# Fitting a minibinder to a bacterial 7-cyano-7-deazaguanine reductase

How does a small helical protein engage a surface that mixes positive charges with greasy side chains? Covering nonpolar atoms is generally favorable, while taking water away from a charge is costly unless a partner replaces it. Our site on the bacterial NADPH-dependent 7-cyano-7-deazaguanine reductase poses this problem.

Target: MDKDTLNKIKSLKLEYKSYPQKELLVAIPNPYPGREYEEEVITSEFTTLCPLNPGQPDFATLAIKYVPDKKLLELKSLKFYLTSYRTVEIFFEEATNRVLDDLVAVVKPKRMEIAAEWNIRGGMGTLIRATYSK

Starting binder: MDEEKREEIEQYVELTLELISKLLELIRQQAADGKISEEQAKRVEQEVIEIGLEDLRNDIEDILNQ

Co-folded model of the target and the binder:
């Protein structure tokens, strides 16, 4: 972890009235920018709040798969960005697409897919795949 | 423990504590504005602290095993 990342986070002012803030996300240089390769980050800890039942958490396993261009996701900041959703009332579809949009804006990959496998509701599981291509 | 490893650990500790602090501040603001209940805020604050401390422990272990 370099000092630039720490200084960015120290200077960060969170604007509480918006969705989870992509300003928490840090991108680091891709050491192989001329090589096409795919990276996948998987977490089973993604949690939001159900908009229809106040206080009820919703859970998902996220698979974040991307082909880097110039930048990579920095994983510590990614973890805290995702954790910030734990106080957000948001539907499955919006949460999944919001994560994609924020990661794309920060990392600017060649391609990215977020696959979110959400907890079962009413006997139905929901899998959402949100995709981006340059 | 050499000086390079000690400095790296200190930076990760500081970064992790700063990230925890930012999220706790956000949660308090959300609770003050009535977007979440005090009970929800306390629950999520505990989760943030637990997640952050576990993350820090893993970072320290990784640095020490280099």
């Amino acid at each position: 972890m370099d000092k630039d990342t720490l200084n960015k986070i120290k200077s960060l002012k969170l604007e509480y009235k918006s969705y989870p803030q992509k300003e928490l996300l840090v991108a680091i240089p891709n050491p192989y920018p001329g090589r096409e390769y795919e990276e996948e980050v998987i977490t089973s800890e993604f949690t939001t709040l159900c908009p229809l039942n106040p206080g009820q958490p919703d859970f998902a396993t996220l698979a974040i798969k991307y082909v880097p261009d110039k930048k990579l996701l920095e994983l510590k900041s990614l973890k805290f960005y995702l954790t910030s959703y734990r106080t957000v009332e948001i539907f499955f579809e919006e949460a999944t697409n919001r994560v994609l949009d924020d990661l794309v804006a920060v990392v600017k990959p060649k391609r990215m897919e977020i696959a979110a496998e959400w907890n079962i509701r009413g006997g139905m599981g929901t899998l959402i795949r949100a995709t981006y291509s340059k | 423990m050499d000086e390079e490893k000690r400095e790296e650990i200190e930076q990760y500790v500081e970064l992790t504590l700063e990230l925890i602090s930012k999220l706790l501040e956000l949660i308090r603001q959300q609770a003050a504005d009535g977007k979440i209940s005090e009970e929800q805020a306390k629950r999520v604050e505990q989760e943030v602290i637990e997640i952050g401390l576990e993350d820090l422990r893993n970072d320290i272990e990784d640095i020490l095993n280099q």

All structures and binding changes here are computed predictions, not experimental observations.

Initially, the binder's first helix rests L19, I20 and L23 against target F80, and its second runs past target K76, K79 and R86. Each variant is compared with the parent sequence, meaning the best design so far.

## Y12E

Q: What happens when a first-helix tyrosine becomes glutamate?

A: Predicted binding is improved. Binder Y12 lies against target M1, whereas E12 forms a salt bridge with target K76. Charge pairing plausibly explains the gain, and E12 joins the parent sequence.

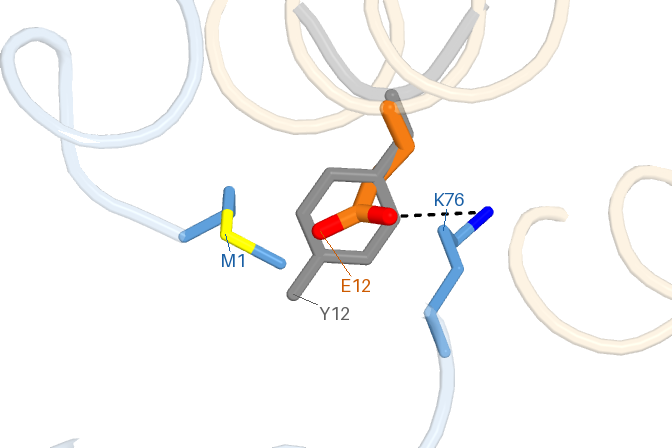
Y12E is shown with target M1 and K76, with the old side chain gray, the new one orange and target residues blue. The close-ups each come from a single predicted structure, whose polar contacts are dashed; the text follows the consensus of the predictions, so the two can differ.

## D59S

Q: How does serine compare with aspartate late in the second helix?

A: Predicted binding is essentially unchanged. The salt bridge to target K76 becomes a hydrogen bond, and binder V44 loses contact with target R86. A charge at position 59 seems dispensable, but the parent sequence stays as it is.

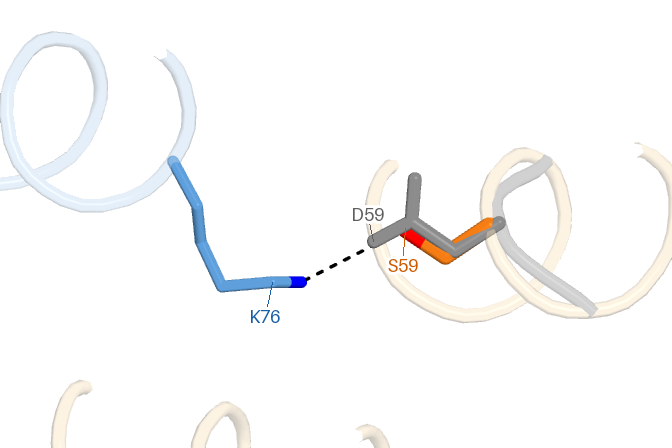
D59S is shown beside target K76.

## E18D+E25L+Q40N

Q: What if two polar side chains shorten and a glutamate becomes leucine?

A: The variant is predicted to bind far worse. In the parent sequence, E18 rests on target I9 and K10, E25 grazes target L14, and Q40 brushes target L49 and G55. The variant cannot be placed reliably, so no single swap can be blamed.

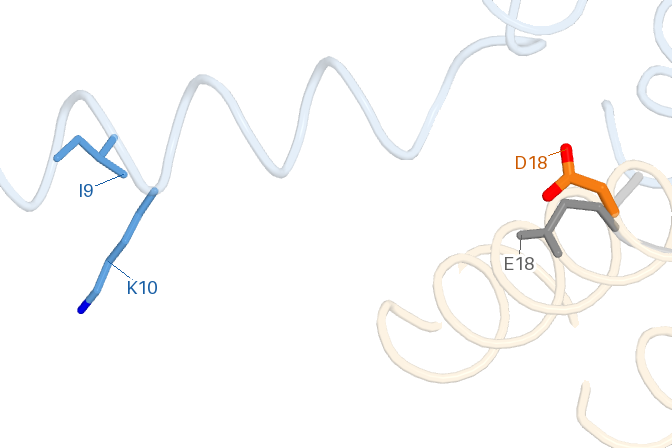
E18D is shown with target I9 and K10.

## E18V

Q: What does valine alone do at this first-helix position?

A: It is expected to reduce affinity, so E18 stays. Valine still touches target I9 and K10, but binder K22 loses target L12 and binder V44 loses target R86. Removing an acid near a lysine may matter, as may valine's weaker preference for helices.

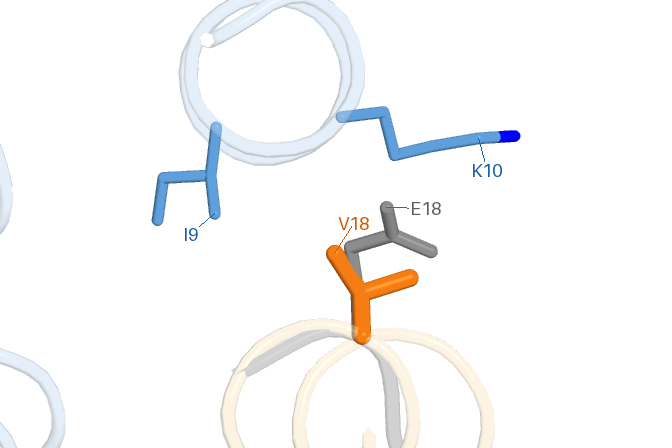
E18V is shown with target I9 and K10.

## Q40I

Q: What if glutamine becomes isoleucine early in the second helix?

A: This variant comes out ahead in the prediction. Where glutamine only skims target L49 and G55, isoleucine nestles against them, probably suiting the leucine's nonpolar surface. Binder R43 also gains a hydrogen bond to the target G55 backbone, and binder I51 settles against target R86. I40 is carried forward.

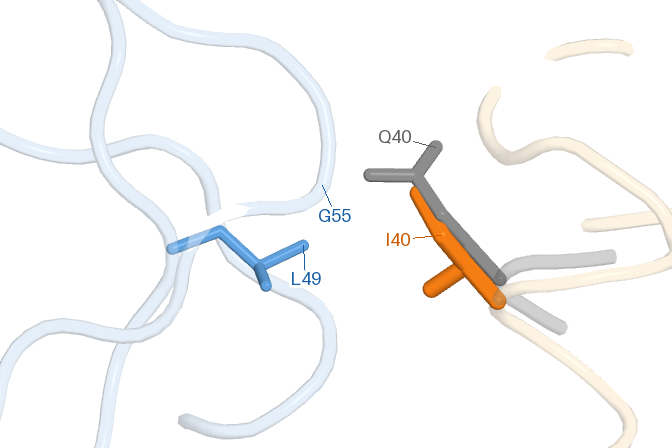
Q40I is shown with target L49 and G55.

## L19I+L23W+I36A

Q: What follows from reshaping two first-helix leucines and trimming a loop isoleucine?

A: Predicted binding is greatly reduced. Beforehand, binder L19 meets target K76 and F80, L23 covers target F80, T83 and S84, and I36 touches target T87. No dependable complex emerges afterward. Tryptophan may crowd this patch, though its effect is not isolated.

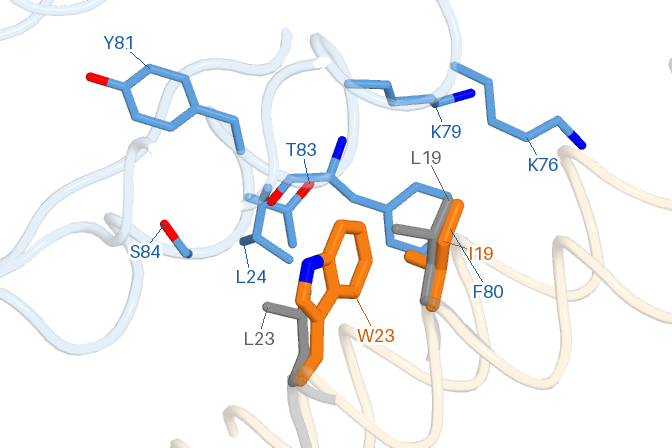
L23W and L19I are overlaid on the earlier pose, among target residues including K76, F80, T83 and S84.

## D55S

Q: What does serine do in place of this second-helix aspartate?

A: The swap is predicted to be harmless, with no clear gain, and is not kept. Salt bridges to target K76 and K79 disappear while packing against K79 remains. These bridges may contribute little beyond what water already offers the charges.

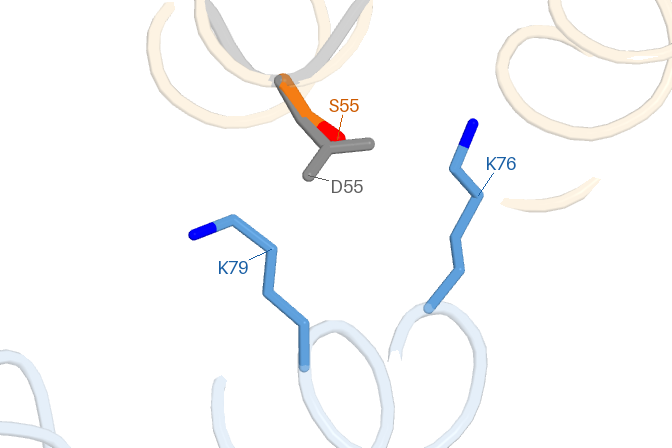
D55S is shown with target K76 and K79, with the old binder overlaid on the new pose.

## E47H

Q: And histidine in place of a glutamate on the same helix?

A: The variant falls far behind in the prediction. Binder E47 forms a salt bridge with target R86, and with histidine the binder finds no convincing placement. Histidine is mostly neutral, which suggests that this particular charge pair matters.

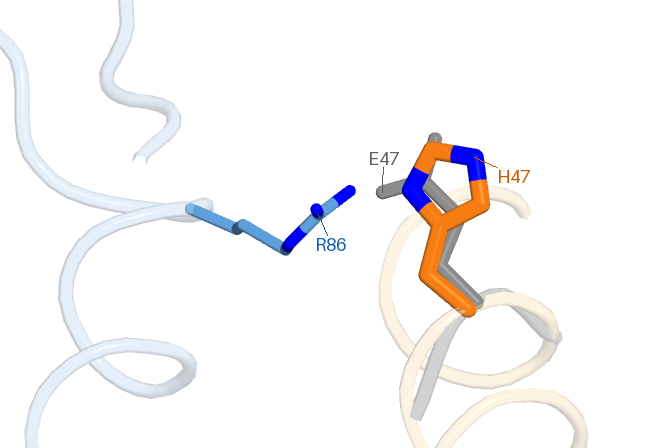
E47H is overlaid on the earlier pose beside target R86.

## R43S+V44K+D59Y

Q: How does the second helix fare with a new serine, lysine and tyrosine?

A: The combination is predicted to be very harmful, leaving its position on the target uncertain. In the parent sequence, R43 bonds to the target G55 backbone, V44 touches target R86 and T87, and D59 pairs with target K76. Lysine beside the target's arginine could be repelled, but the other swaps may contribute.

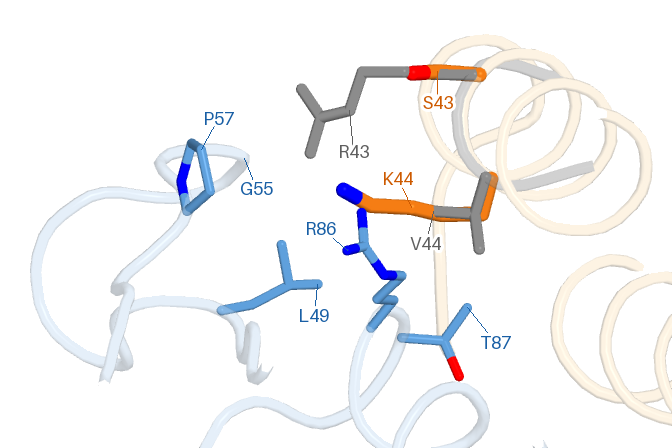
V44K and R43S are overlaid on the earlier pose with target L49, G55, P57, R86 and T87.

## E47W+D55T+D59E

Q: What if three second-helix acids change together?

A: This is expected to reduce affinity sharply. The original acids pair with target R86, K79 and K76, and the new contacts cannot be trusted. Losing the E47 bridge would fit the histidine result, although this variant does not isolate it.

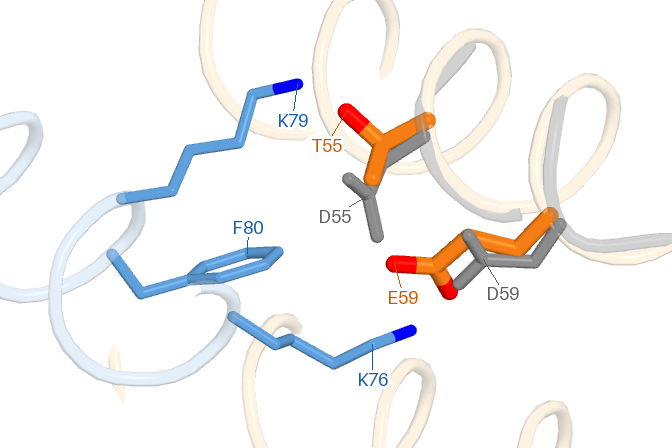
D55T and D59E are overlaid on the earlier pose with target K76, K79 and F80.

## L15I+L26S+D59S

Q: What happens when two first-helix leucine swaps accompany D59S?

A: The variant is predicted to bind better, and all three swaps enter the parent sequence. Binder L26 leans on target Y19, whereas S26 touches and hydrogen-bonds to target Q21. Binder positions 15 and 59 retain only glancing contact with target K76.

Elsewhere, binder K22 and L23 reach target L24, L23 also meets target Q21, and binder Q30 loses its hydrogen bond to target T87. A small polar residue at 26 may let the helix settle differently, but the credit belongs to the set.

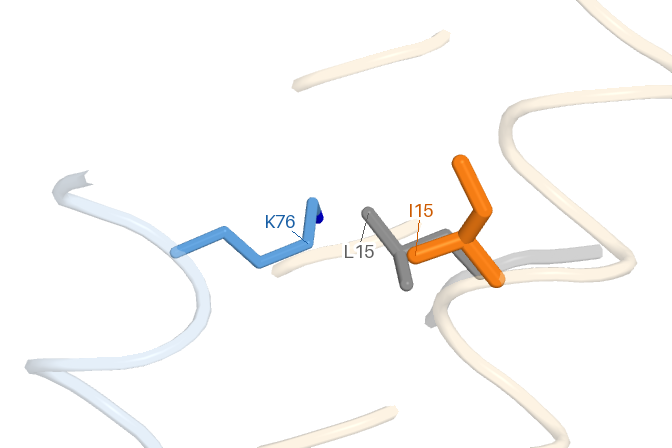
L15I is shown beside target K76.

## I51Y

Q: What does an aromatic ring do midway along the second helix?

A: Predicted binding is much reduced. Tyrosine contacts target R86, as isoleucine does, but binder L23 and S26 lose packing against target Q21, and binder Q30 loses a hydrogen bond to the target Y19 backbone. The larger ring may shift the binder, disturbing the other helix's fit.

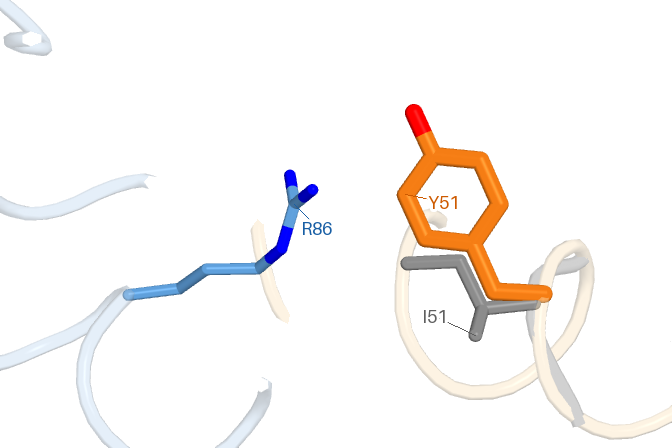
I51Y is shown beside target R86, with the old binder overlaid on the new pose.

## T16I+L19Y+L23P

Q: How does the first helix respond to isoleucine, tyrosine and proline?

A: The variant comes out far behind in the prediction, with no credible bound arrangement. In the parent sequence, T16 hydrogen-bonds to target K76 and both leucines contact target F80. Isoleucine lacks the hydroxyl, tyrosine adds bulk and proline disrupts helices, so any could contribute.

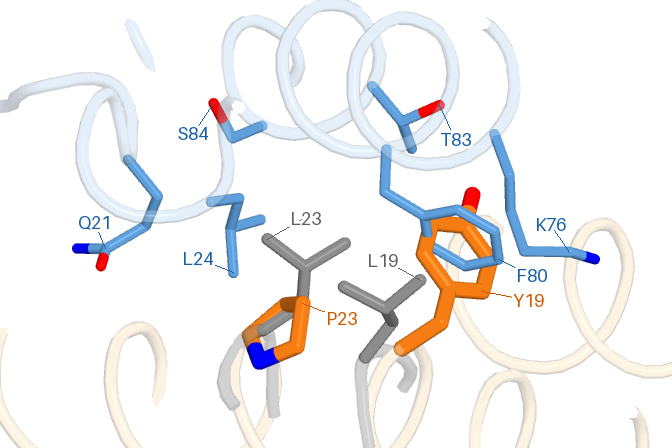
L19Y and L23P are overlaid on the earlier pose with target Q21, L24, K76, F80, T83 and S84.

## I27V+I36M+E47D

Q: What if each swap stays within its chemical family?

A: Together they are predicted to be very harmful. First-helix I27 grazes target T87, loop residue I36 rests on it, and E47 pairs with target R86. The variant yields no reliable structure of the complex. Aspartate may be too short to reach the arginine, though the other swaps cloud that reading.

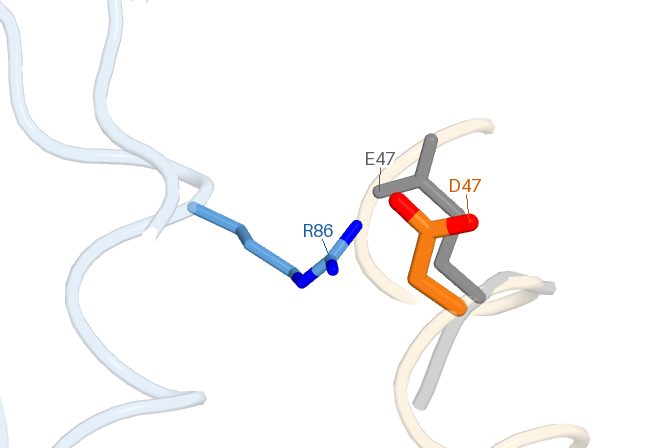
E47D is overlaid on the earlier pose beside target R86.

## Q30W+I51D+D55W

Q: What comes of a tryptophan on each helix plus a new aspartate?

A: The variant is predicted to bind far worse, and its placement is unresolved. In the parent sequence, Q30 bonds to the target Y19 backbone, I51 lies along target R86, and D55 meets target K76, K79 and F80. Two bulky rings may be hard to accommodate.

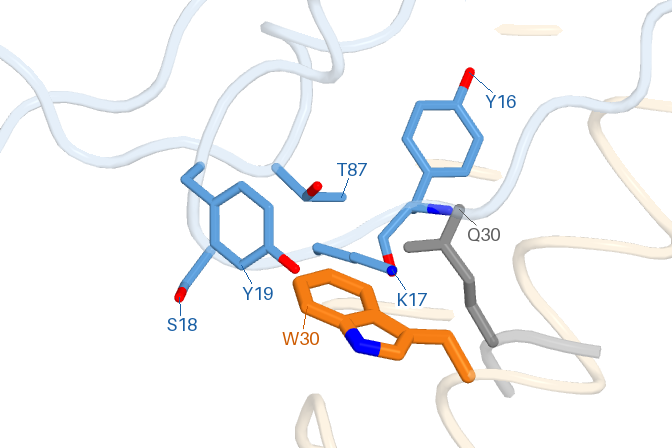
Q30W is shown with target Y16, K17, S18, Y19 and T87.

## Q30A+D55Q+S59H

Q: What about alanine and glutamine at those tryptophan positions, with histidine at 59?

A: Predicted binding is again greatly reduced, with no trustworthy geometry. Alanine cannot make the side-chain hydrogen bond to target Y19, glutamine removes a charge near target K76 and K79, and histidine enlarges a residue that hardly reaches K76. Since D55S is tolerated in an earlier parent sequence, charge loss alone seems an incomplete explanation.

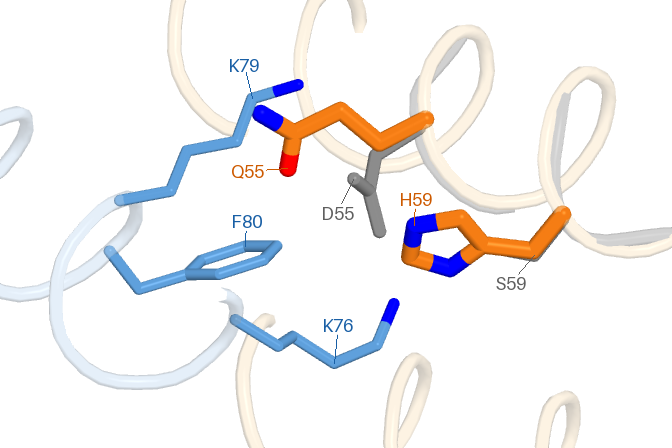
D55Q and S59H are overlaid on the earlier pose with target K76, K79 and F80.

## What the predictions favor

The best design carries Y12E+L15I+L26S+Q40I+D59S. It is predicted to bind far better than the start, with a confidently modelled interface.

Final binder: MDEEKREEIEQEVEITLELISKLLESIRQQAADGKISEEIAKRVEQEVIEIGLEDLRNSIEDILNQ

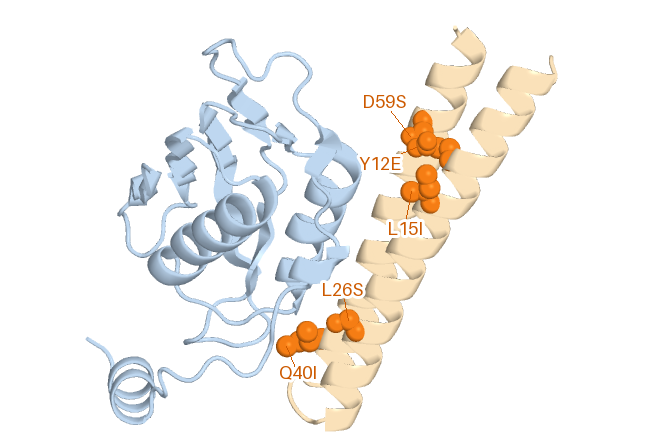
The final complex is shown with the target pale blue, the binder pale orange and side chains that differ from the start as orange spheres.

The predictions favor a nonpolar center, with binder L19, I20 and L23 on target F80. Further aliphatic packing comes from binder I40 on target L49 and P54, and from binder I36, V44 and I51 around target R86 and T87.

Around this center, they favor glutamates at binder positions 12 and 47, facing target K76 and R86 respectively. The acids at 55 and 59 each appear replaceable by serine. Binder T16, S26, Q30 and R43 supply hydrogen bonds, although none is tested alone.

Single swaps argue against valine at 18, histidine at 47 and tyrosine at 51. Combined swaps suggest, less firmly, avoiding bulk or proline in the leucine patch, a positive charge at 44 and a shorter acid at 47.